# Nanobody substitutions against a ThiD2 domain-containing protein

The target is a ThiD2 domain-containing protein from Chloroflexota.

Target sequence: MSTKNNVLSAIKTSWKDLQKSLTNFSYDKLRDQDSKFSNQVLNTLYEISLKEISVMNKMSSEKISTKKPIKVKSNNENIRASFRKSLINLTETHSTLINILNLEEEKTFLNNSPKRLIIDQGTYYNYIQAKKEITLLSENFS

Starting nanobody, numbered sequentially rather than by an antibody scheme: QVQLVESGGGLVQVGGSLRLSCVVSGSISSSSVMGWYRQAPGKRREMVADILGDDMAFYAGSVKGRFTISRDNAKKTSYLQMNNVKPEDTGVYYCRLDGDPDYWGQGTQVTVSS

In silico complex, binder last:
Amino acid sequence: MSTKNNVLSAIKTSWKDLQKSLTNFSYDKLRDQDSKFSNQVLNTLYEISLKEISVMNKMSSEKISTKKPIKVKSNNENIRASFRKSLINLTETHSTLINILNLEEEKTFLNNSPKRLIIDQGTYYNYIQAKKEITLLSENFS
Amino acid sequence: QVQLVESGGGLVQVGGSLRLSCVVSGSISSSSVMGWYRQAPGKRREMVADILGDDMAFYAGSVKGRFTISRDNAKKTSYLQMNNVKPEDTGVYYCRLDGDPDYWGQGTQVTVSS
Repeated sequence: MSTKNNVLSAIKTSWKDLQKSLTNFSYDKLRDQDSKFSNQVLNTLYEISLKEISVMNKMSSEKISTKKPIKVKSNNENIRASFRKSLINLTETHSTLINILNLEEEKTFLNNSPKRLIIDQGTYYNYIQAKKEITLLSENFS
Repeated sequence: QVQLVESGGGLVQVGGSLRLSCVVSGSISSSSVMGWYRQAPGKRREMVADILGDDMAFYAGSVKGRFTISRDNAKKTSYLQMNNVKPEDTGVYYCRLDGDPDYWGQGTQVTVSS
């Protein structure tokens, strides 16, 4: 079992756990809350994408253009639309990152590789931390 | 270009079940959000469920645990499984696909009889 395959598996598992946590929200909470709750959720999703883009930029610094993540702002009339747009942006950013990581050579994923720490911090550690934040938000406002 | 056609509406008894279907004609992105909304007489249209991909589903609190949204991307179809229906579930159910503007179906009537 290659080290690359083990790292990609950890990324996939932590990503799926995060997605499951996102589906635990009551959609009425997003509608019925003041903007503080909604903004915290949107900011958490935005920060996930920022860290993923940072990883992408470090994998091939000469070839990958900096792609700024789209920060979706809360709108009182369209909070669910803002959340849907944020989810779309999140999913597309993650898919792009996975495509880039799949093209990386095995040596990138070795423990002594300078890029390995960048991958760890910007992927599964990022998703694990984001899952904790989303879970806390869900419990406090359920 | 893009058209949504709902089916499966009708009369159902309180506590019963009904399955709504929405077929999309035209091209859709796997990252698009499909959803179901409903409108009862004299009320505003309200969200019932949204789904992104085939497994990220979100529900209104009033239907969570009773309704299930699902999606078959190969058939370009979304489904709303309505279980344990209540009189307040009566209304016209609309399929929605994210767009600019969003795409809407014509609606299918669901009537819950006591």

All structures and binding outcomes here are computed predictions, not measurements.

## Trial 1: Ser31→Phe and Met56→Gln

Together, Ser31→Phe in CDR1 and Met56→Gln in CDR2 sharply reduce predicted binding relative to the parent sequence, which is the best design so far. In the parent, Ser31 hydrogen-bonds to target Glu92, and Met56 rests against target Gln19, Thr23 and Leu87. The variant has no reliable pose, so the loss cannot be assigned to either the bulky ring or the polar amide.

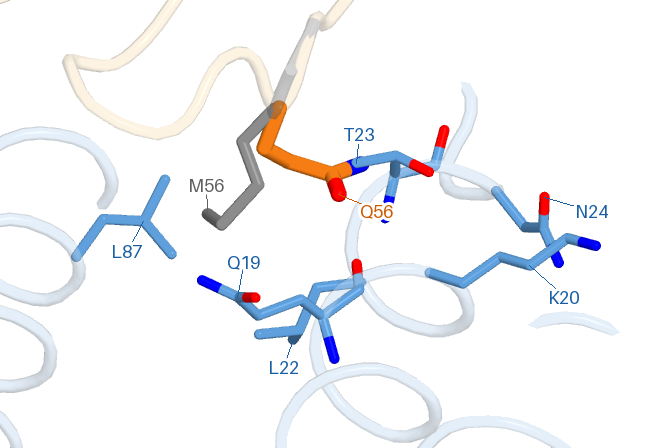
Met56→Gln laid onto the parent's pose near target Gln19, Thr23 and Leu87, with the old side chain gray, the new one orange and target residues blue. The close-ups each come from a single predicted structure, whose polar contacts are dashed; the description keeps to bonds found in a majority of the models.

## Trial 2: Met56→Val

In terms of predicted binding, Met56→Val is a large step backward. The variant cannot be placed on the target with confidence. Valine is hydrophobic but short and branched, so it probably cannot span the surface that methionine covers between target Gln19, Thr23 and Leu87.

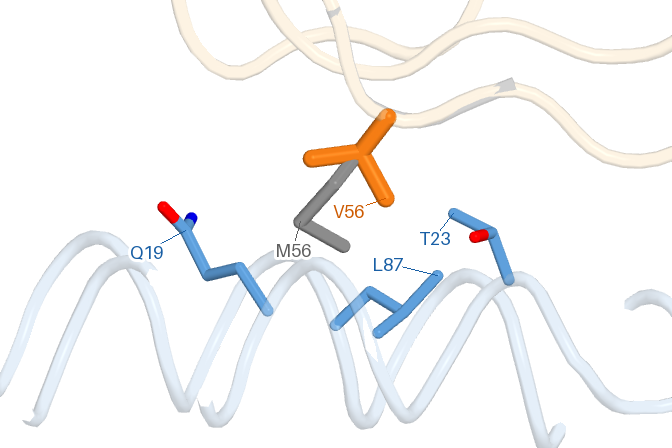
Met56→Val with target Gln19, Thr23 and Leu87.

## Trial 3: Met56→Asp

With Met56→Asp introduced, predicted affinity falls steeply. Again no dependable pose emerges. Aspartate shortens the side chain and brings a charge toward target Leu87, where shedding its surrounding water would likely be costly. The starting sequence remains the parent.

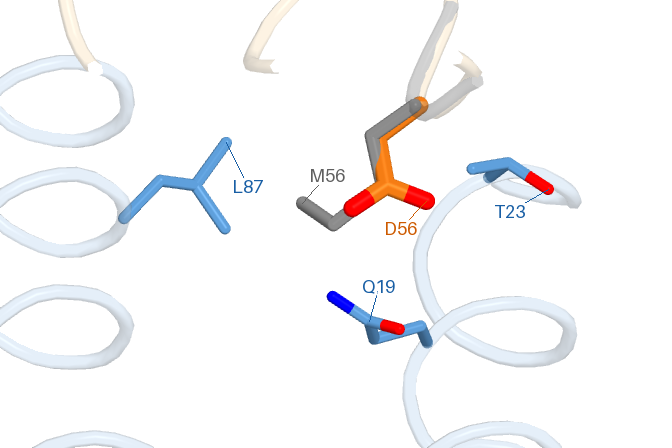
Met56→Asp laid onto the parent's pose beside target Gln19, Thr23 and Leu87.

## Trial 4: Ser31→Ile

The Ser31→Ile variant improves predicted binding over the parent sequence. Serine's hydrogen bond to target Glu92 is gone, but isoleucine keeps contact with that residue and also reaches target Thr91. The added packing plausibly outweighs a hydrogen bond that water could supply just as well. Ile31 is carried forward.

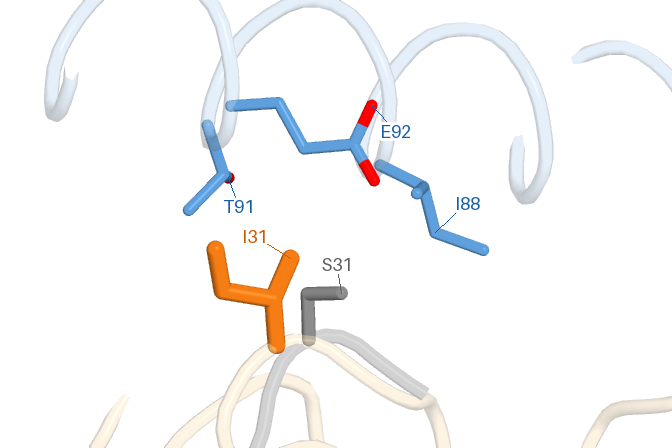
Ser31→Ile with target Ile88, Thr91 and Glu92.

## Trial 5: Val33→Leu

For predicted binding, Val33→Leu in CDR1 is a step backward from the new parent sequence. Leucine lies against target Arg84 and Ile88, as valine does. Binder Tyr37 gains a hydrogen bond to that arginine, while binder Asp98 loses its salt bridge to it. The larger side chain may rearrange the arginine's partners unfavorably in this background. Val33 stays.

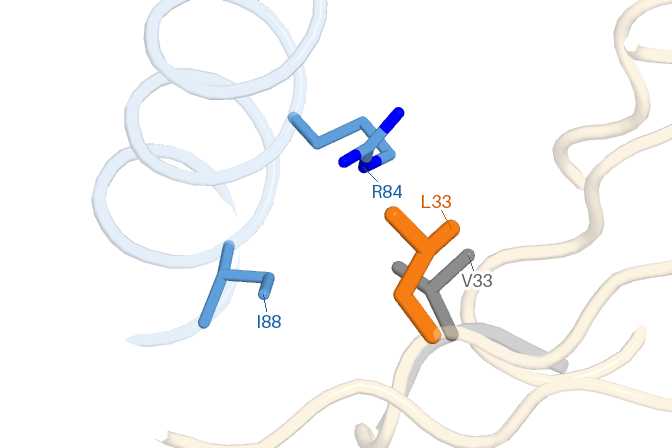
Val33→Leu with target Arg84 and Ile88.

## Trial 6: Asp98→Glu

With Asp98→Glu in CDR3, predicted affinity falls. Aspartate forms a salt bridge with target Arg84, whereas glutamate only grazes Arg84 and Ile88. Binder Asp102 also loses its salt bridge to the arginine, and binder Arg96 no longer packs against it. Since the charge is unchanged, the extra methylene probably upsets the geometry of this cluster. The parent is unchanged.

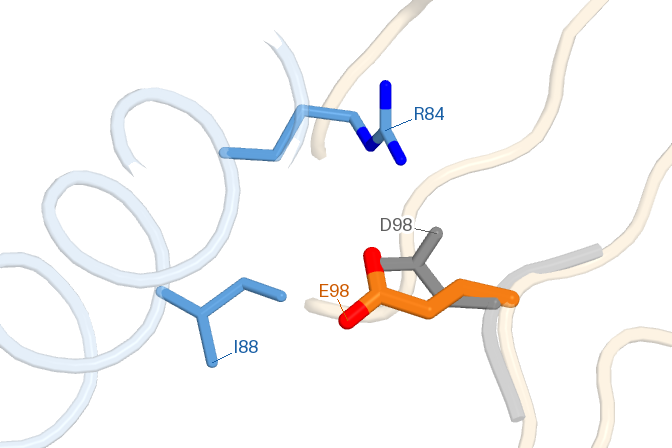
Asp98→Glu with target Arg84 and Ile88.

## Trial 7: Ile31→Ala and Met56→Val

Combining Ile31→Ala with Met56→Val greatly reduces predicted binding. No trustworthy pose is found. Both substitutions shrink side chains that pack in the parent: Ile31 against target Thr91 and Glu92, and Met56 against target Gln19, Leu22, Thr23 and Leu87. Val56 alone is highly damaging in trial 2 and could account for this result, leaving the effect of Ala31 unknown.

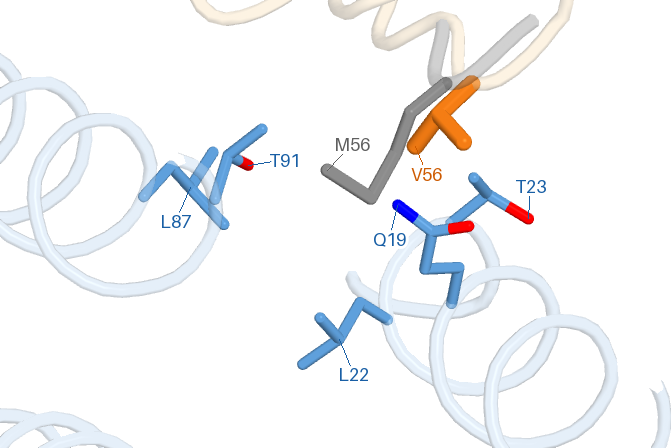
Met56→Val with target Gln19, Leu22, Thr23 and Leu87.

## Trial 8: Val33→Leu and Gly53→Ser

In terms of predicted binding, Val33→Leu with Gly53→Ser in CDR2 is a large improvement. Leu33 retains valine's contacts with target Arg84 and Ile88, and Ser53 just brushes target Thr91, where glycine has no consistent contact. Binder Ser32 now packs against target Ile88 and hydrogen-bonds to target Glu92, and binder Tyr37 again bonds to target Arg84. Binder Ile31 leaves target Thr91 and Glu92, and binder Phe58 leaves target Phe83.

Leu33 alone is unfavorable on this same parent, so Ser53 makes the difference, although whether it needs Leu33 is untested. Its light contact hardly explains the gain. Serine is less flexible than glycine and may steady CDR2 in a way that reseats the neighboring CDR1. Both substitutions are carried forward.

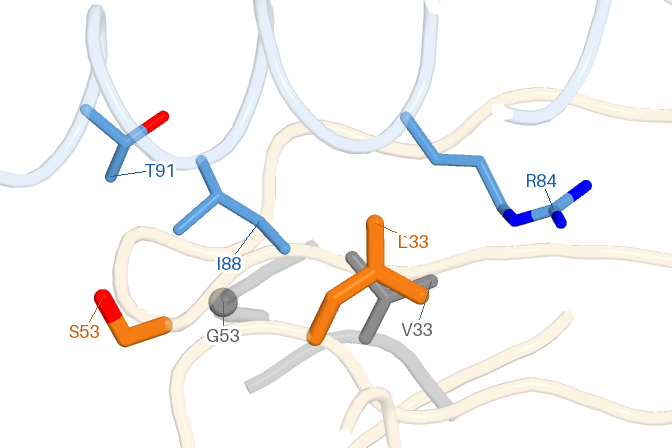
Val33→Leu and Gly53→Ser with target Arg84, Ile88 and Thr91.

## Trial 9: Asp98→Glu

With Asp98→Glu introduced into the new parent sequence, predicted affinity holds steady. This time glutamate preserves both the salt bridge to target Arg84 and the packing on target Ile88, though binder Ser32 loses its hydrogen bond to target Glu92. The contrast with trial 6 suggests that tolerance for the longer acid depends on its surroundings. Asp98 is retained.

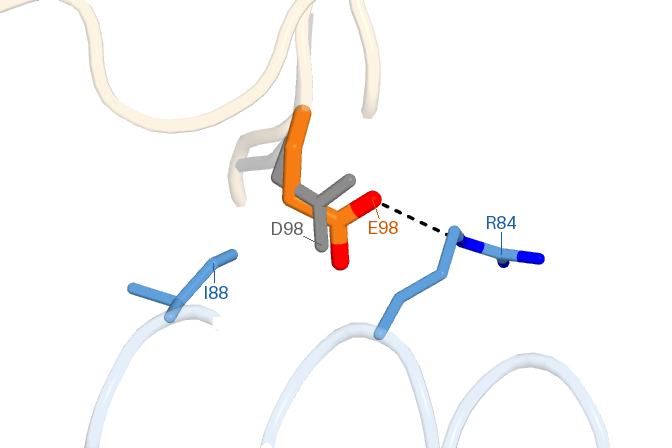
Asp98→Glu with target Arg84 and Ile88.

## Trial 10: Met56→Asn

The Met56→Asn variant markedly weakens predicted binding. Asparagine hydrogen-bonds to target Gln19 but gives up methionine's packing against Gln19, Leu22 and Thr23. Binder Asp50 and Phe58 gain contacts with target Tyr27 and Phe83, respectively, while binder Met47 loses target Asp28. A hydrogen bond appears to be a poor exchange for the surface that methionine buries, and Met56 stays.

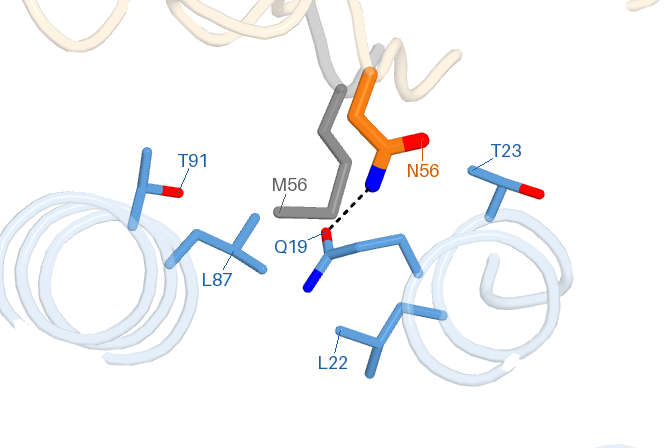
Met56→Asn with target Gln19, Leu22 and Thr23.

## Trial 11: Met56→Leu and Asp98→Tyr

For predicted binding, Met56→Leu with Asp98→Tyr is a major setback. Leucine keeps target Gln19 and Leu22 but misses Thr23. Tyrosine hydrogen-bonds to and lies against target Arg84, replacing aspartate's salt bridge and its contact with target Ile88. Binder Asp50 gains a salt bridge to the arginine, but binder Ser32 and Asp54 lose their hydrogen bonds to target Glu92 and Gln19. Either leucine's shorter reach or the lost charge could be responsible, and neither substitution is kept.

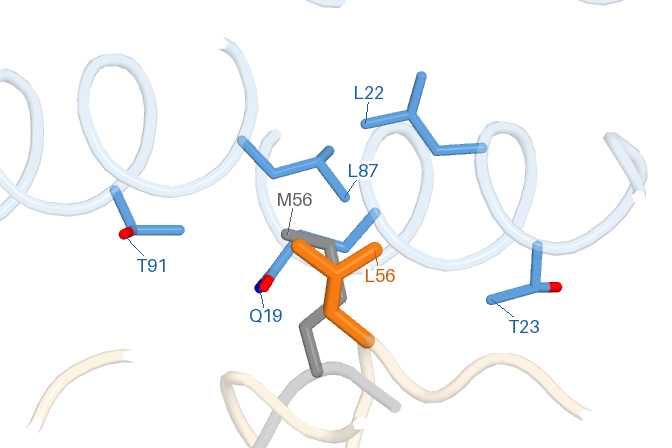
Met56→Leu with target Gln19, Leu22 and Thr23.

## Trial 12: Ser53→Ala and Arg96→Met

With Ser53→Ala and the CDR3 substitution Arg96→Met, predicted affinity drops sharply. Alanine loses serine's slight contact with target Thr91. Methionine still packs against target Arg84 and removes the close approach of two positive charges, while binder Asp98 and Asp102 gain salt bridges to target Lys85 and Arg84, respectively. These seemingly favorable changes leave the decline unexplained, though binder Met47 does lose target Asp28. The two substitutions cannot be separated, and both are discarded.

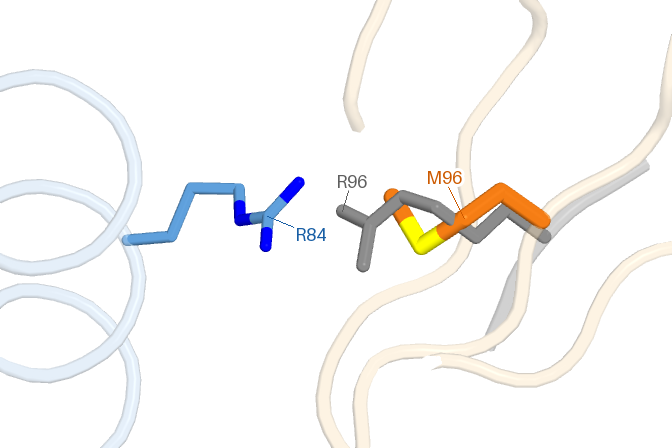
Arg96→Met with target Arg84.

## Trial 13: Leu33→Met

The Leu33→Met variant leaves predicted binding essentially unchanged. Methionine keeps the contacts with target Arg84 and Ile88 and extends to Leu87. Meanwhile, binder Ser32 loses its hydrogen bond to target Glu92, and binder Arg96 stops packing against target Arg84. The gains and losses may cancel, and Leu33 remains.

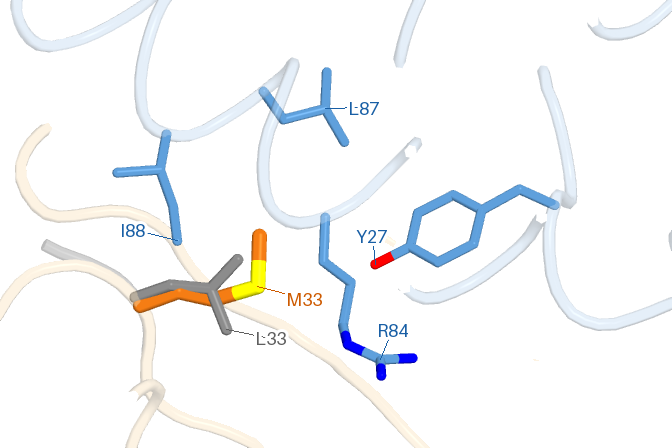
Leu33→Met with target Arg84, Leu87 and Ile88.

## Trial 14: Arg96→Leu

In terms of predicted binding, Arg96→Leu falls far short of the parent sequence. Arginine packs against target Arg84 despite their like charges, whereas leucine scarcely reaches it. As in trial 12, binder Asp102 gains a salt bridge to Arg84 and binder Met47 loses target Asp28. Methionine keeps the packing in that trial without rescuing the design, so reach may be only part of the explanation. Binder Arg96 may also help organize the binder's nearby acidic side chains, and it is retained.

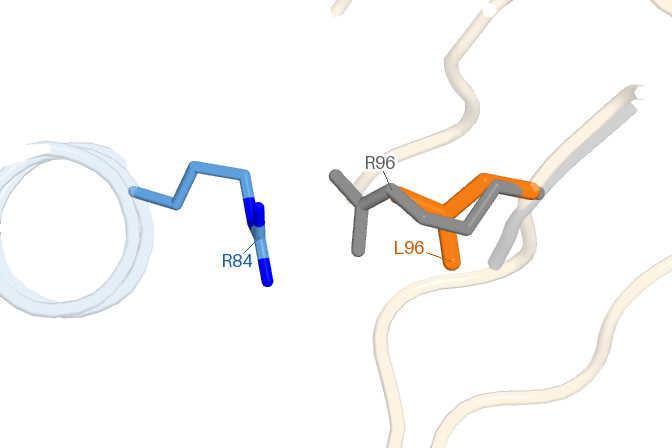
Arg96→Leu with target Arg84.

## Trial 15: Asp54→Trp

With Asp54→Trp in CDR2, predicted affinity falls steeply. Aspartate hydrogen-bonds to target Gln19 and sits against target Thr91, while the variant has no reliable pose. The large indole probably cannot fit between these residues or reproduce the carboxylate's hydrogen bond. Asp54 stays.

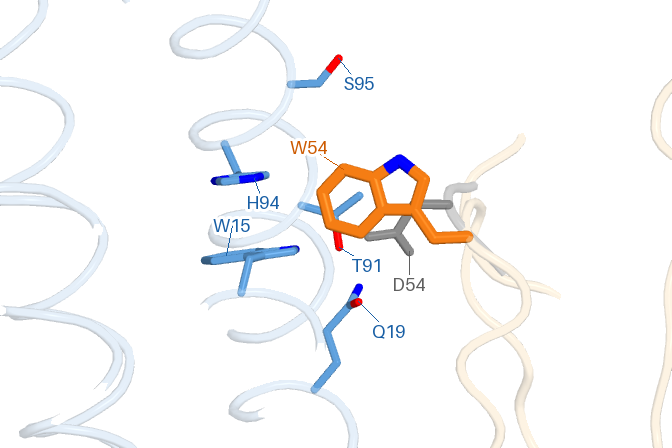
Asp54→Trp with target Trp15, Gln19 and Thr91.

## The resulting design and the target's preferences

The best design comes from trial 8 and carries Ser31→Ile, Val33→Leu and Gly53→Ser. It is predicted to bind far better than the starting nanobody, with a confidently modelled interface.

Final sequence: QVQLVESGGGLVQVGGSLRLSCVVSGSISSISLMGWYRQAPGKRREMVADILSDDMAFYAGSVKGRFTISRDNAKKTSYLQMNNVKPEDTGVYYCRLDGDPDYWGQGTQVTVSS

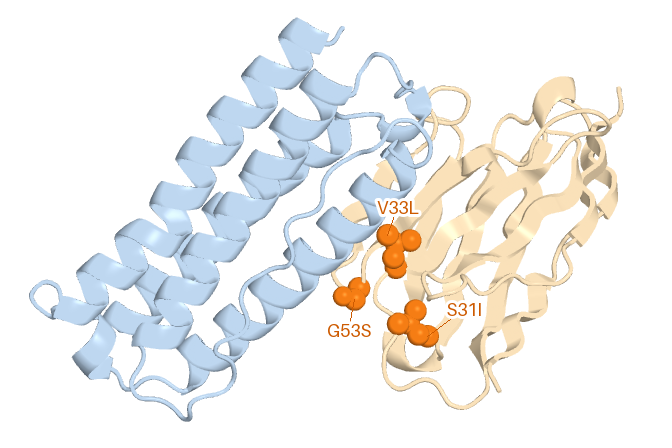
The whole final complex, with the target pale blue, the binder pale orange and side chains that differ from the start as orange spheres.

The predictions favor hydrophobic coverage of the largely helical surface formed by target Leu22, Thr23, Tyr27, Leu87 and Ile88, supplied by binder Leu33, Met47, Leu52, Met56 and Phe58. Position 56 favors methionine's long, flexible, nonpolar chain. Valine, aspartate and asparagine each fare much worse there, as do the paired substitutions containing glutamine or leucine. Position 33 accepts leucine or methionine when Ser53 is present, so keep that serine with it. Ile31 helps initially but loses its direct contacts in the final pose.

Around target Arg84, the predictions favor keeping binder Tyr37 as a hydrogen-bond partner, an acid at position 98 and arginine at position 96. Aspartate is the safer acid, since glutamate is tolerated in only one of two backgrounds. Avoid replacing Arg96 with a hydrophobic residue merely to relieve the apparent charge repulsion.

Hydrogen bonds complete the modelled interface: binder Ser32 to target Glu92, binder Asp50 to target Tyr27, binder Asp54 to target Gln19, the binder Gly61 backbone to target Asp28, and binder Lys64 to the target Thr23 backbone. Of these binder positions only 54 is tested, and there the predictions favor the small, polar aspartate over a bulky tryptophan.